Student: What is the target, and where does the binder sit?

Tutor: It is a winged helix family transcriptional regulator from Erysipelotrichaceae. The binder, a nanobody, is modelled against a patch of helices and loops that mixes charged and hydrophobic side chains. All structures and outcomes here are computed, not measured, with each effect coming from a comparison of predicted interfaces.

Student: The target sequence is: MMTNYPSKSRYVALEGAIVYDSQTQTIRTPKTIVALTPSERRIVRRLVENQGEVVSREQLMLDLWNTSEYIGEGTLTTHISRLRRKLKRQIGCGLIQTVKGKGYKLPKR

The starting nanobody is: QVQLQESGGGLVQPGGSLRLSCAASGSTSSINLMGWYRQTPGNQRELVATILPNGSAEYADSLKGRFTISRENAENTVYLQMNSLKPEDTAIYYCKYFQRVTRTSTAEYWGQGTQVTVSS

Predicted complex (target, then binder):
């Protein structure tokens, strides 16, 4: 029972001094907080939950497009590309790796 | 359970066209993703294209422009229009149906495959 205790860590280490704040669903450095759109939050949450592992394109596509929520139009590739560029611009690192033909991941640090 | 019925494969000359179809029946869900994958002997299945119920489609980079995926939601049917076919497109083409079962679980189903052969 104690071994299934949810992570107590609010912050998940990503790369260098970059962290994910699970309480606010933001990506942070000591100097910058990156706010995420609803679709970006869904992508990042899934990737962080599976850090170090490939998340399939299919899983991410379903995460973005369920019938109970409207989050706009666009392809998964477009959402990932825009998010990666936003992160590179704001914190100097795109974070998300493409695994060609399979999906995307956040590497473990 | 979900059953998939594929059709439309066959033998075609280089430069020709084929249209594949796949109908899903049974315990289907409105929250689903349909698509096509292909496989040659000794290789892993590779993505060709996928499509969401709202028409949003994704393609393998090398195939965009020659192949078009579409779907008919009333019949839970996905189509793959394959134009300008080349010998390297020869493969078994598999329909995939991927659906949400609960908030945290999904199920995937594969068709039996349909052979596409492009030869002179």
């Amino acid at each position: 029972m104690m071994t299934n205790y949810p992570s107590k860590s609010r912050y998940v280490a990503l790369e260098g001094a970059i962290v994910y704040d699970s309480q606010t669903q933001t990506i942070r450095t000591p100097k910058t907080i990156v706010a995420l759109t609803p679709s970006e939050r869904r992508i990042v949450r899934r990737l962080v939950e599976n850090q170090g592992e490939v998340v399939s394109r299919e899983q991410l596509m379903l995460d973005l497009w369920n019938t109970s929520e409207y989050i706009g139009e666009g392809t998964l590739t477009t959402h990932i590309s825009r998010l990666r560029r936003k992160l590179k611009r704001q914190i100097g690192c795109g974070l998300i790796q493409t695994v060609k033909g399979k999906g995307y991941k956040l590497p473990k640090r | 359970q979900v059953q998939l019925q594929e059709s439309g494969g066959g033998l075609v000359q280089p430069g020709g066209s084929l249209r594949l179809s796949c109908a899903a029946s049974g315990s289907t869900s409105s929250i689903n993703l349909m698509g096509w994958y292909r496989q040659t002997p000794g290789n892993q299945r590779e993505l060709v294209a996928t499509i969401l119920p709202n028409g949003s489609a994704e393609y393998a980079d090398s195939l965009k422009g020659r192949f078009t995926i579409s779907r008919e939601n009333a019949e839970n049917t996905v189509y793959l229009q394959m134009n300008s076919l080349k010998p390297e497109d020869t493969a078994i083409y598999y329909c995939k149906y991927f659906q949400r079962v609960t908030r945290t679980s999904t199920a995937e189903y594969w068709g039996q495959g349909t052979q596409v052969t492009v030869s002179s």

Numbering is sequential along each chain, with no antibody scheme. What does L33Y+L52F+E58W do to the binder?

Tutor: It is predicted to be deleterious. Originally, L33 in CDR1 rests against target E58 and M61, and L52 in CDR2 against target M61 and W65. The binder's own E58, also in CDR2, forms a salt bridge with target R57 and a hydrogen bond to the target L76 backbone. No reliable pose emerges with three aromatics, perhaps because of crowding. The start remains the running best.

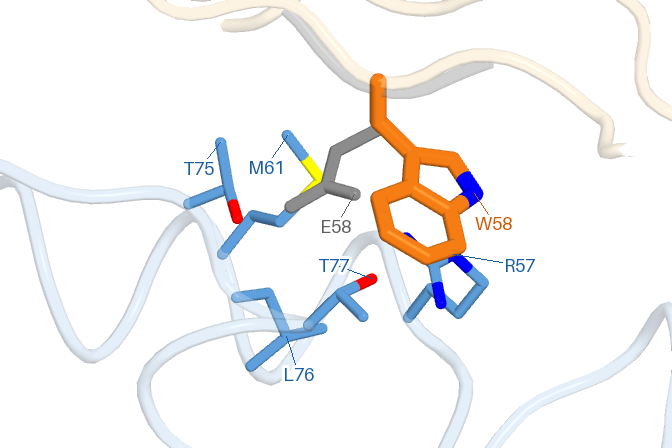
E58W is overlaid on the earlier pose near target R57, M61 and L76, with the old side chain gray, the new one orange and target residues blue. The close-ups each come from a single predicted structure, whose polar contacts are dashed; some don't hold up in repeat predictions, and the text doesn't count them.

Student: And L33Y+L52T+R100L?

Tutor: This too is predicted to be deleterious. R100 in CDR3 lies against target L62 and pairs with target D63, though near the like-charged target R46. Leucine cannot keep that salt bridge, but the design has no dependable pose and no substitution can be singled out.

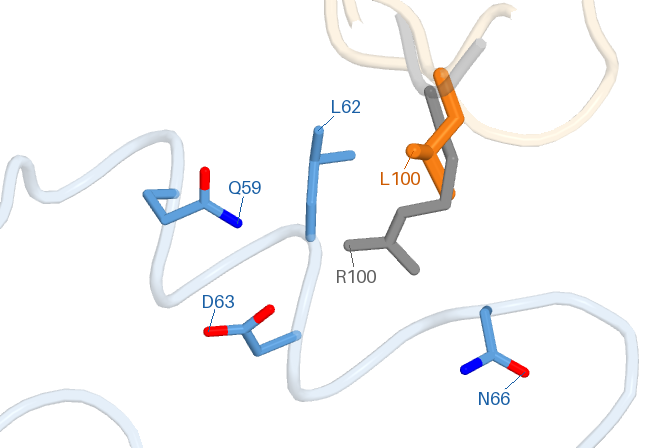
R100L is overlaid on the earlier pose near target L62 and D63.

Student: What about N32S+Q99V?

Tutor: The pair is predicted to be neutral and is not kept. These CDR1 and CDR3 positions only graze target L62, before and after, which may explain their tolerance.

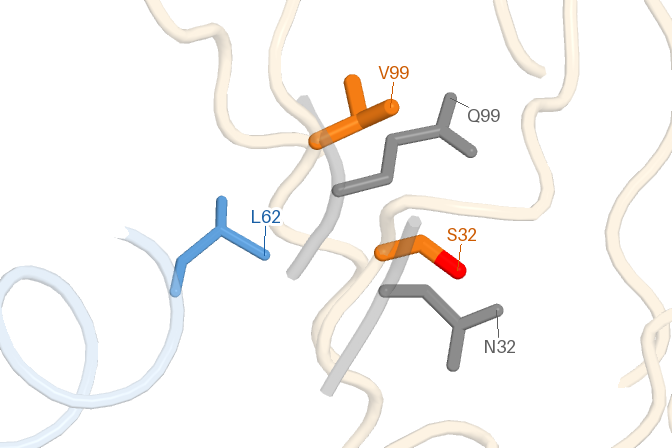
N32S+Q99V is shown with target L62.

Student: How does S56N fare?

Tutor: It is predicted to be beneficial and becomes the running best. In CDR2, S56 hardly reaches target G74, whereas N56 hydrogen-bonds to the backbone of target Y70 and G72 and lies against target Y70 and I71. The longer amide probably bridges a gap to this loop. Nearby, binder L52 gains contact with target L62 and Y70, and binder N54 bonds to the target W65 backbone.

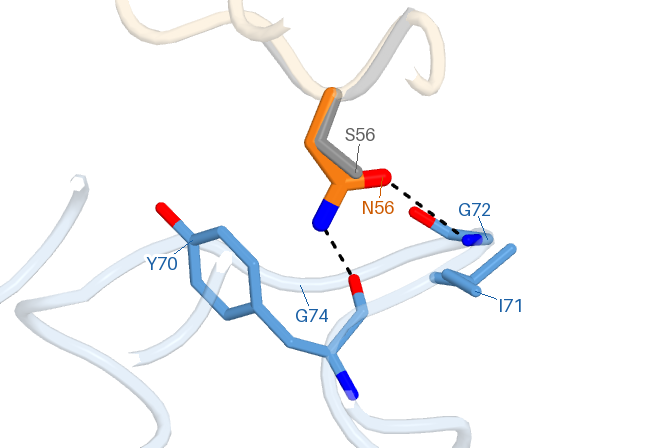
S56N is shown near target Y70, I71 and G72, with the old binder overlaid on the new pose.

Student: What happens with R103M?

Tutor: That substitution is predicted to be deleterious. R103 in CDR3 forms a salt bridge with target E49 and a backbone hydrogen bond with target R46. Methionine holds no lasting contact, suggesting that these bonds outweigh any repulsion from nearby target R45.

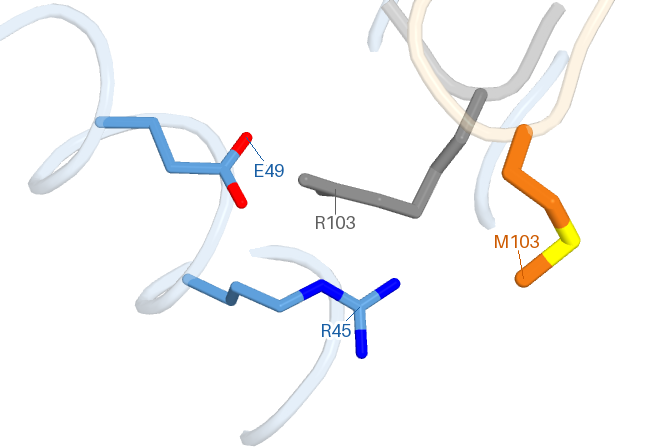
R103M is shown with target R45 and E49.

Student: And S30I+R103W?

Tutor: Also predicted to be deleterious. I30 in CDR1 brushes target W65, where serine had no stable partner. W103 keeps the backbone bond, lies against target R45, R46 and D63, and hydrogen-bonds to target E49. Still, the salt bridge is gone, as is binder N54's bond to target W65, and the added packing may not repay those losses.

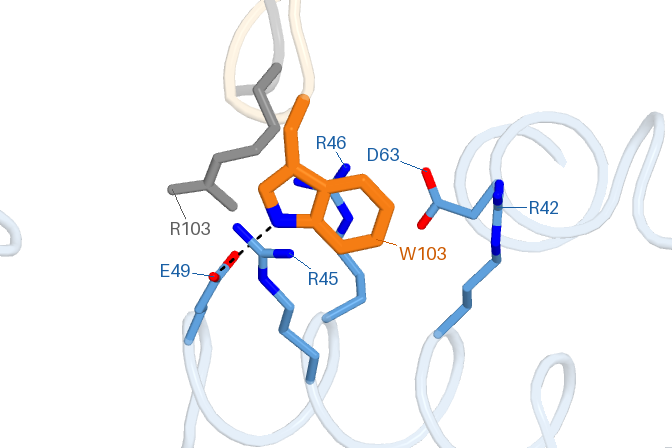
R103W is shown with target R45, R46, E49 and D63.

Student: What does L33R+E58Q do?

Tutor: It is predicted to be strongly deleterious, with no trustworthy pose. Arginine puts a charge where leucine met target M61, while glutamine removes the charge that paired with target R57. Either could be responsible.

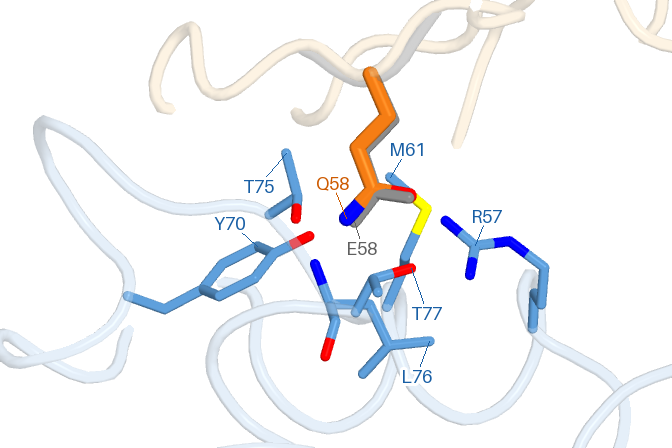
E58Q is overlaid on the earlier pose near target R57, Y70 and L76.

Student: How about L52E+R103K?

Tutor: A strongly deleterious effect is predicted, and the binder's placement becomes uncertain. L52 nestles among target M61, L62, W65 and Y70, where burying a carboxylate is probably costly. Lysine keeps R103's charge but may not reproduce its pairing with target E49.

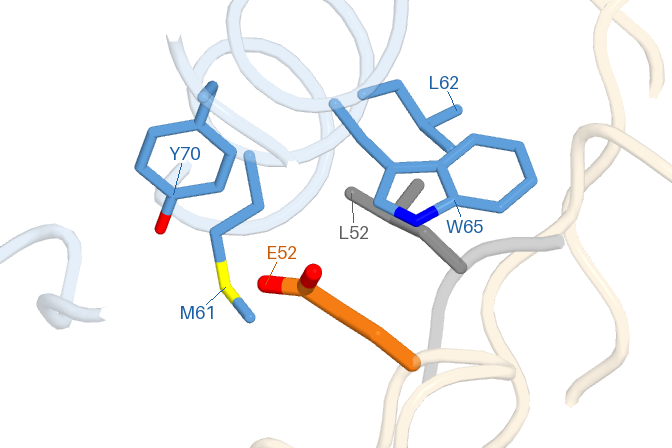
L52E is shown with target M61, L62, W65 and Y70.

Student: And T50L+F98V+R100Y?

Tutor: This design is predicted to be beneficial, so all three join S56N in the running best. In CDR2, T50 only skims target M61, while L50 fits against target R57, E58 and M61. In CDR3, V98 retains phenylalanine's contacts with target E58 and L62 but not Q59. R100 has only glancing contacts by this stage, whereas Y100 rests on target L62 and hydrogen-bonds to target D63 and both residues' backbones. Fuller packing and new hydrogen bonds plausibly help, though the credit cannot be divided.

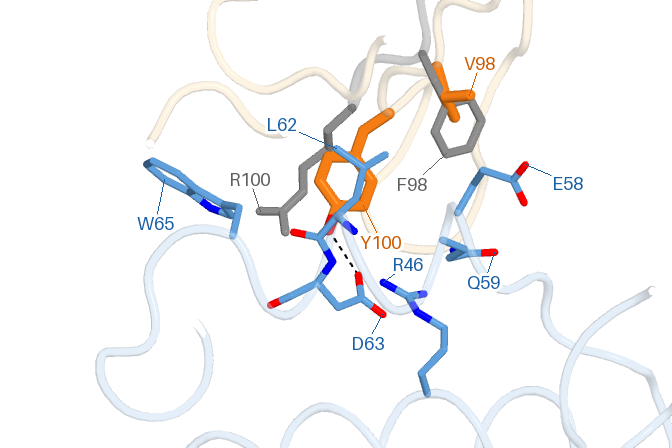
R100Y+F98V is shown with target E58, Q59, L62 and D63.

Student: What comes of N56D?

Tutor: It is predicted to be strongly deleterious. N56 touches target Y70 and bonds to its backbone, but D56 has no stable contact. Binder L52 and E58 also lose target Y70, and binder N54 loses its bond to target W65. Aspartate is similar in size, so the likely cause is its charge or its lack of a hydrogen-bond donor.

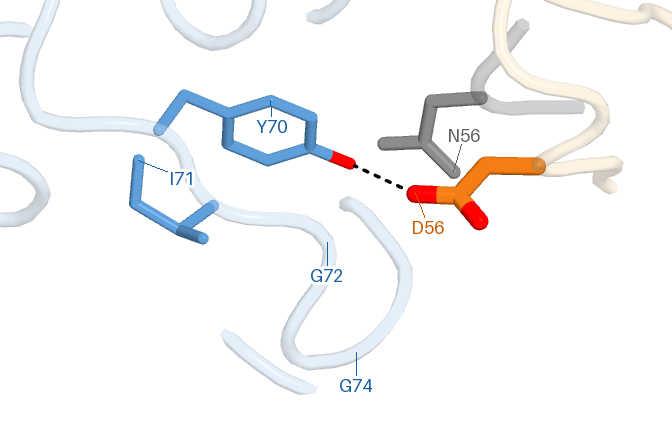
N56D is shown with target Y70, I71 and G72.

Student: And N56M+E58M?

Tutor: Together they are predicted to be deleterious. M56 still touches target Y70, and M58 touches target R57 and M61, but the salt bridge and both positions' hydrogen bonds vanish. Hydrophobic contact seems a poor replacement for those polar links.

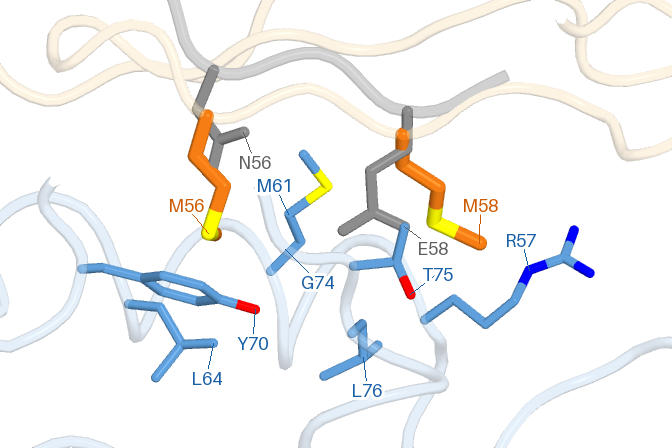
E58M+N56M is shown with target R57, M61 and Y70.

Student: How does L33W+K96Y turn out?

Tutor: The prediction is strongly deleterious, without a credible pose. L33 now sits against target E58, M61 and L62, where tryptophan may not fit. Replacing K96 in CDR3 also removes a salt bridge to target E58.

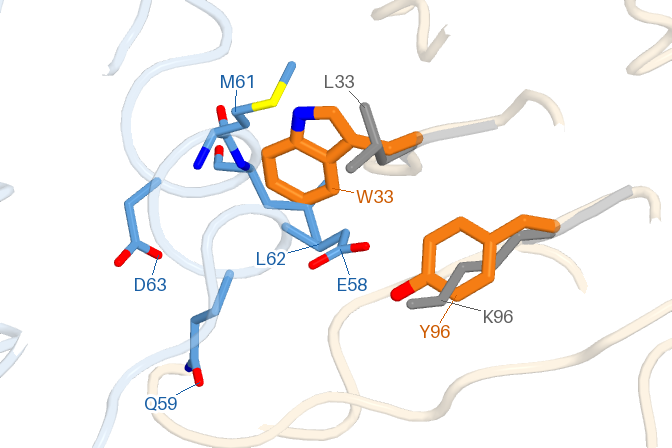
L33W+K96Y is overlaid on the earlier pose near target E58, M61 and L62.

Student: What about L33T+Y100F+R103S?

Tutor: It is predicted to be strongly deleterious. T33 loses target M61. F100 stays on target L62 but, lacking the hydroxyl, makes none of tyrosine's hydrogen bonds. S103 keeps the backbone bond with target R46 but not the salt bridge to target E49. Each loss could contribute.

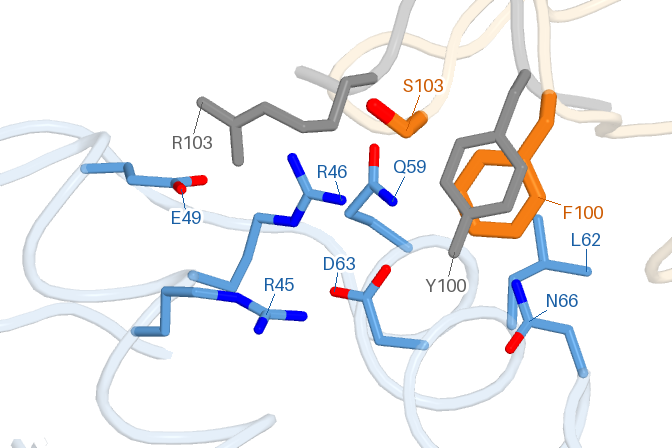
Y100F+R103S is shown with target R46, E49, L62 and D63.

Student: And L33Y+T106I?

Tutor: That pair is predicted to be strongly deleterious, leaving the pose unresolved. T106 in CDR3 only brushes target Q59 and L62, so tyrosine crowding the closely packed L33 site is the likelier cause, though it is not isolated.

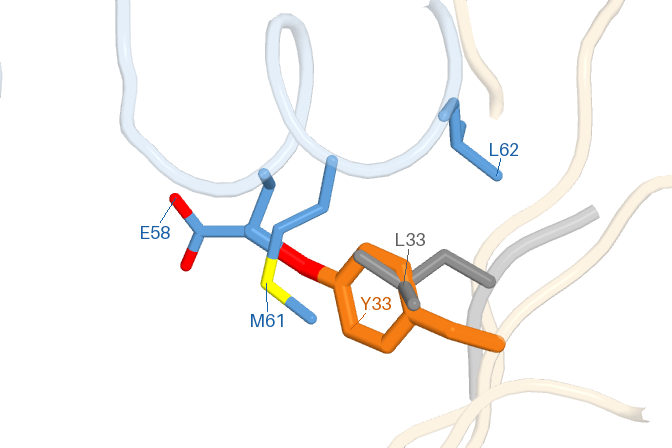
L33Y is shown with target E58, M61 and L62.

Student: What follows from I31N+E58T+K96P?

Tutor: A strongly deleterious outcome is predicted, with no reliable placement. I31 in CDR1 leans on target W65, while binder E58 and K96 pair with target R57 and E58, respectively. The design gives up a hydrophobic side chain and both charges, and proline may distort the base of CDR3.

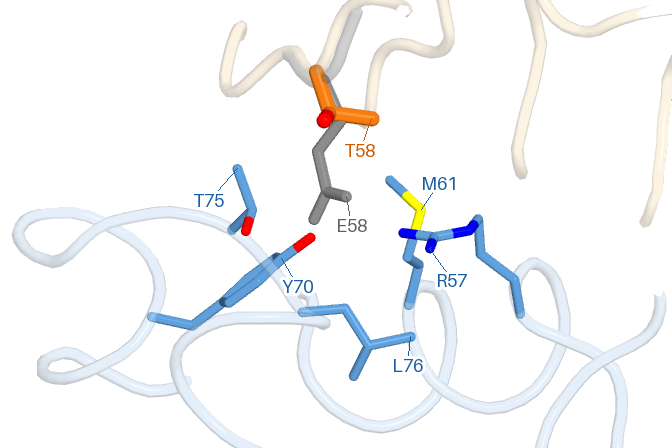
E58T is overlaid on the earlier pose near target R57, Y70 and L76.

Student: How about L33R+T106S?

Tutor: This is predicted to be strongly deleterious, and no convincing pose forms. Serine is a modest change at a peripheral position, so suspicion falls on arginine. Although target E58 is close, target M61 and L62 probably make poor neighbors for a long, charged side chain.

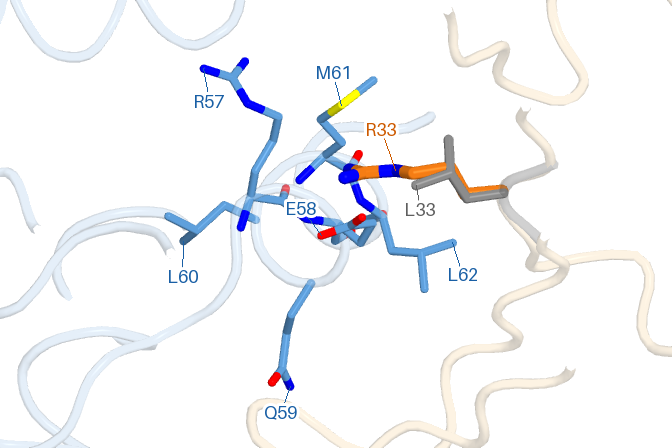
L33R is overlaid on the earlier pose near target E58, M61 and L62.

Student: And L33S+Q99E?

Tutor: It is likewise predicted to be strongly deleterious, with an uncertain pose. Serine may be too small and polar to replace leucine's packing. Q99 scarcely meets target L62, so its contacts reveal little about glutamate's effect.

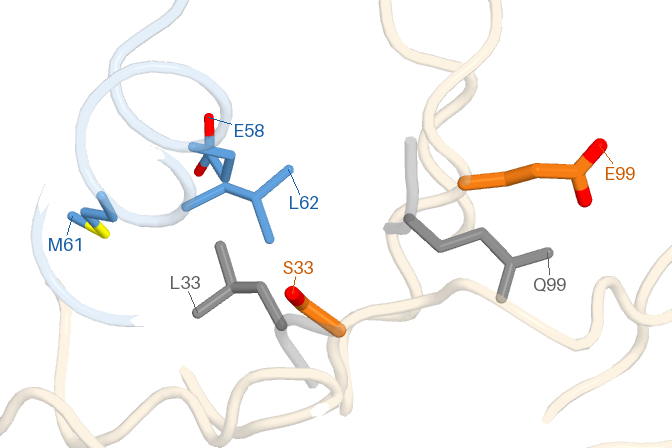
L33S+Q99E is shown with target E58, M61 and L62.

Student: What does N32D+Y100D do?

Tutor: The design is predicted to be deleterious. D32, like asparagine, only grazes target L62. D100 hydrogen-bonds to target N66 but abandons tyrosine's contacts with target L62 and D63, possibly repelled by the latter. Binder L52 also loses target L62 and Y70.

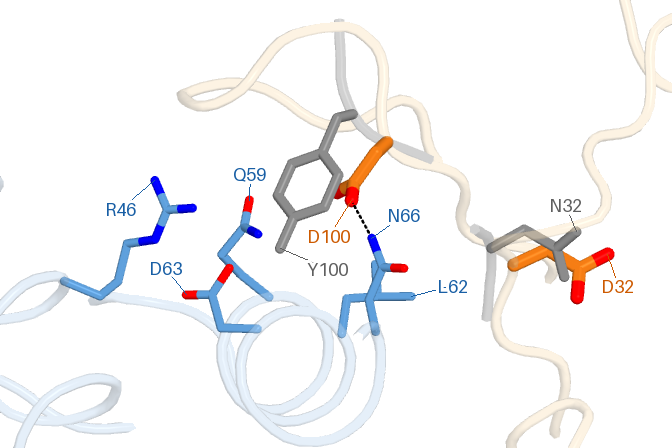
Y100D+N32D is shown with target L62, D63 and N66.

Student: And I31P+V98M?

Tutor: It is predicted to be beneficial and becomes the running best. P31 keeps the contact with target W65 and adds target L62. M98 stays on target E58 and trades target L62 for Q59. Binder T106 gains a hydrogen bond to target Q59, while binder L33 loses target M61 and L62. Proline may steady CDR1 and flexible methionine may fit along the helix, but their contributions are not separated.

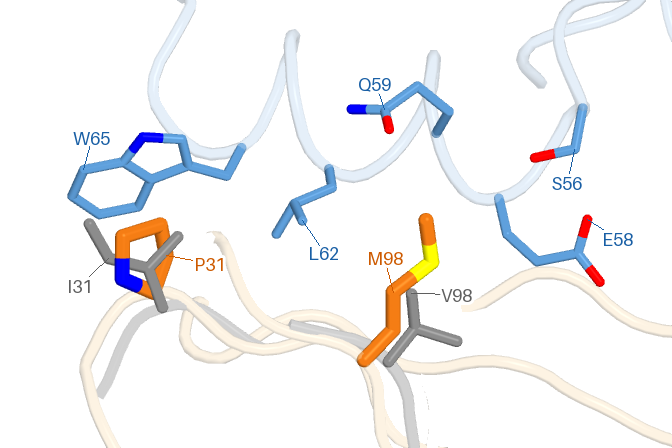
V98M+I31P is shown with target E58, Q59, L62 and W65.

Student: Which design is best overall?

Tutor: The one carrying I31P+T50L+S56N+F98M+R100Y. Relative to the start, that combination is predicted to be strongly beneficial, although confidence in the modelled interface is moderate. Its sequence is: QVQLQESGGGLVQPGGSLRLSCAASGSTSSPNLMGWYRQTPGNQRELVALILPNGNAEYADSLKGRFTISRENAENTVYLQMNSLKPEDTAIYYCKYMQYVTRTSTAEYWGQGTQVTVSS

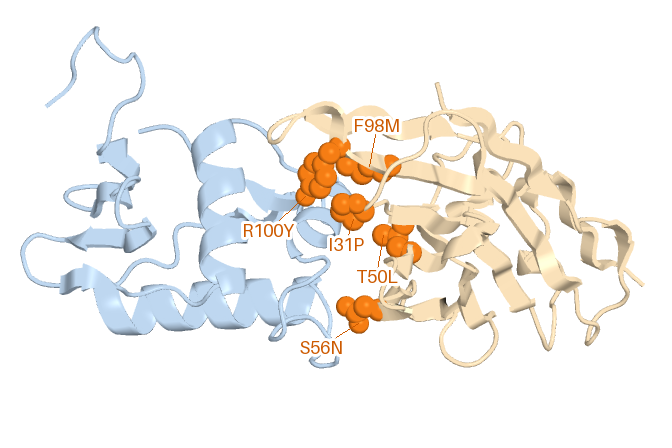
The final complex shows the target in pale blue and the binder in pale orange, with side chains that differ from the start as orange spheres.

Student: So what does this target want from a binder?

Tutor: The predictions favor nonpolar cover over target M61, L62, W65 and Y70, supplied by binder P31, L50 and L52, with L33 and M98 against target E58. Around that patch they favor matched charges: binder E58 with target R57, binder K96 with target E58, and binder R103 with target E49. They also favor a neutral amide at binder 56 beside target Y70, although its hydrogen bonds are absent from the final model, and a tyrosine at binder 100 bonding to target D63.

Single substitutions support only N56 and R103, so the rest is inferred from combinations. On that basis, avoid acids at binder 52, 56 and 100, aromatic or polar replacements for binder L33, and trading salt bridges for hydrophobic bulk.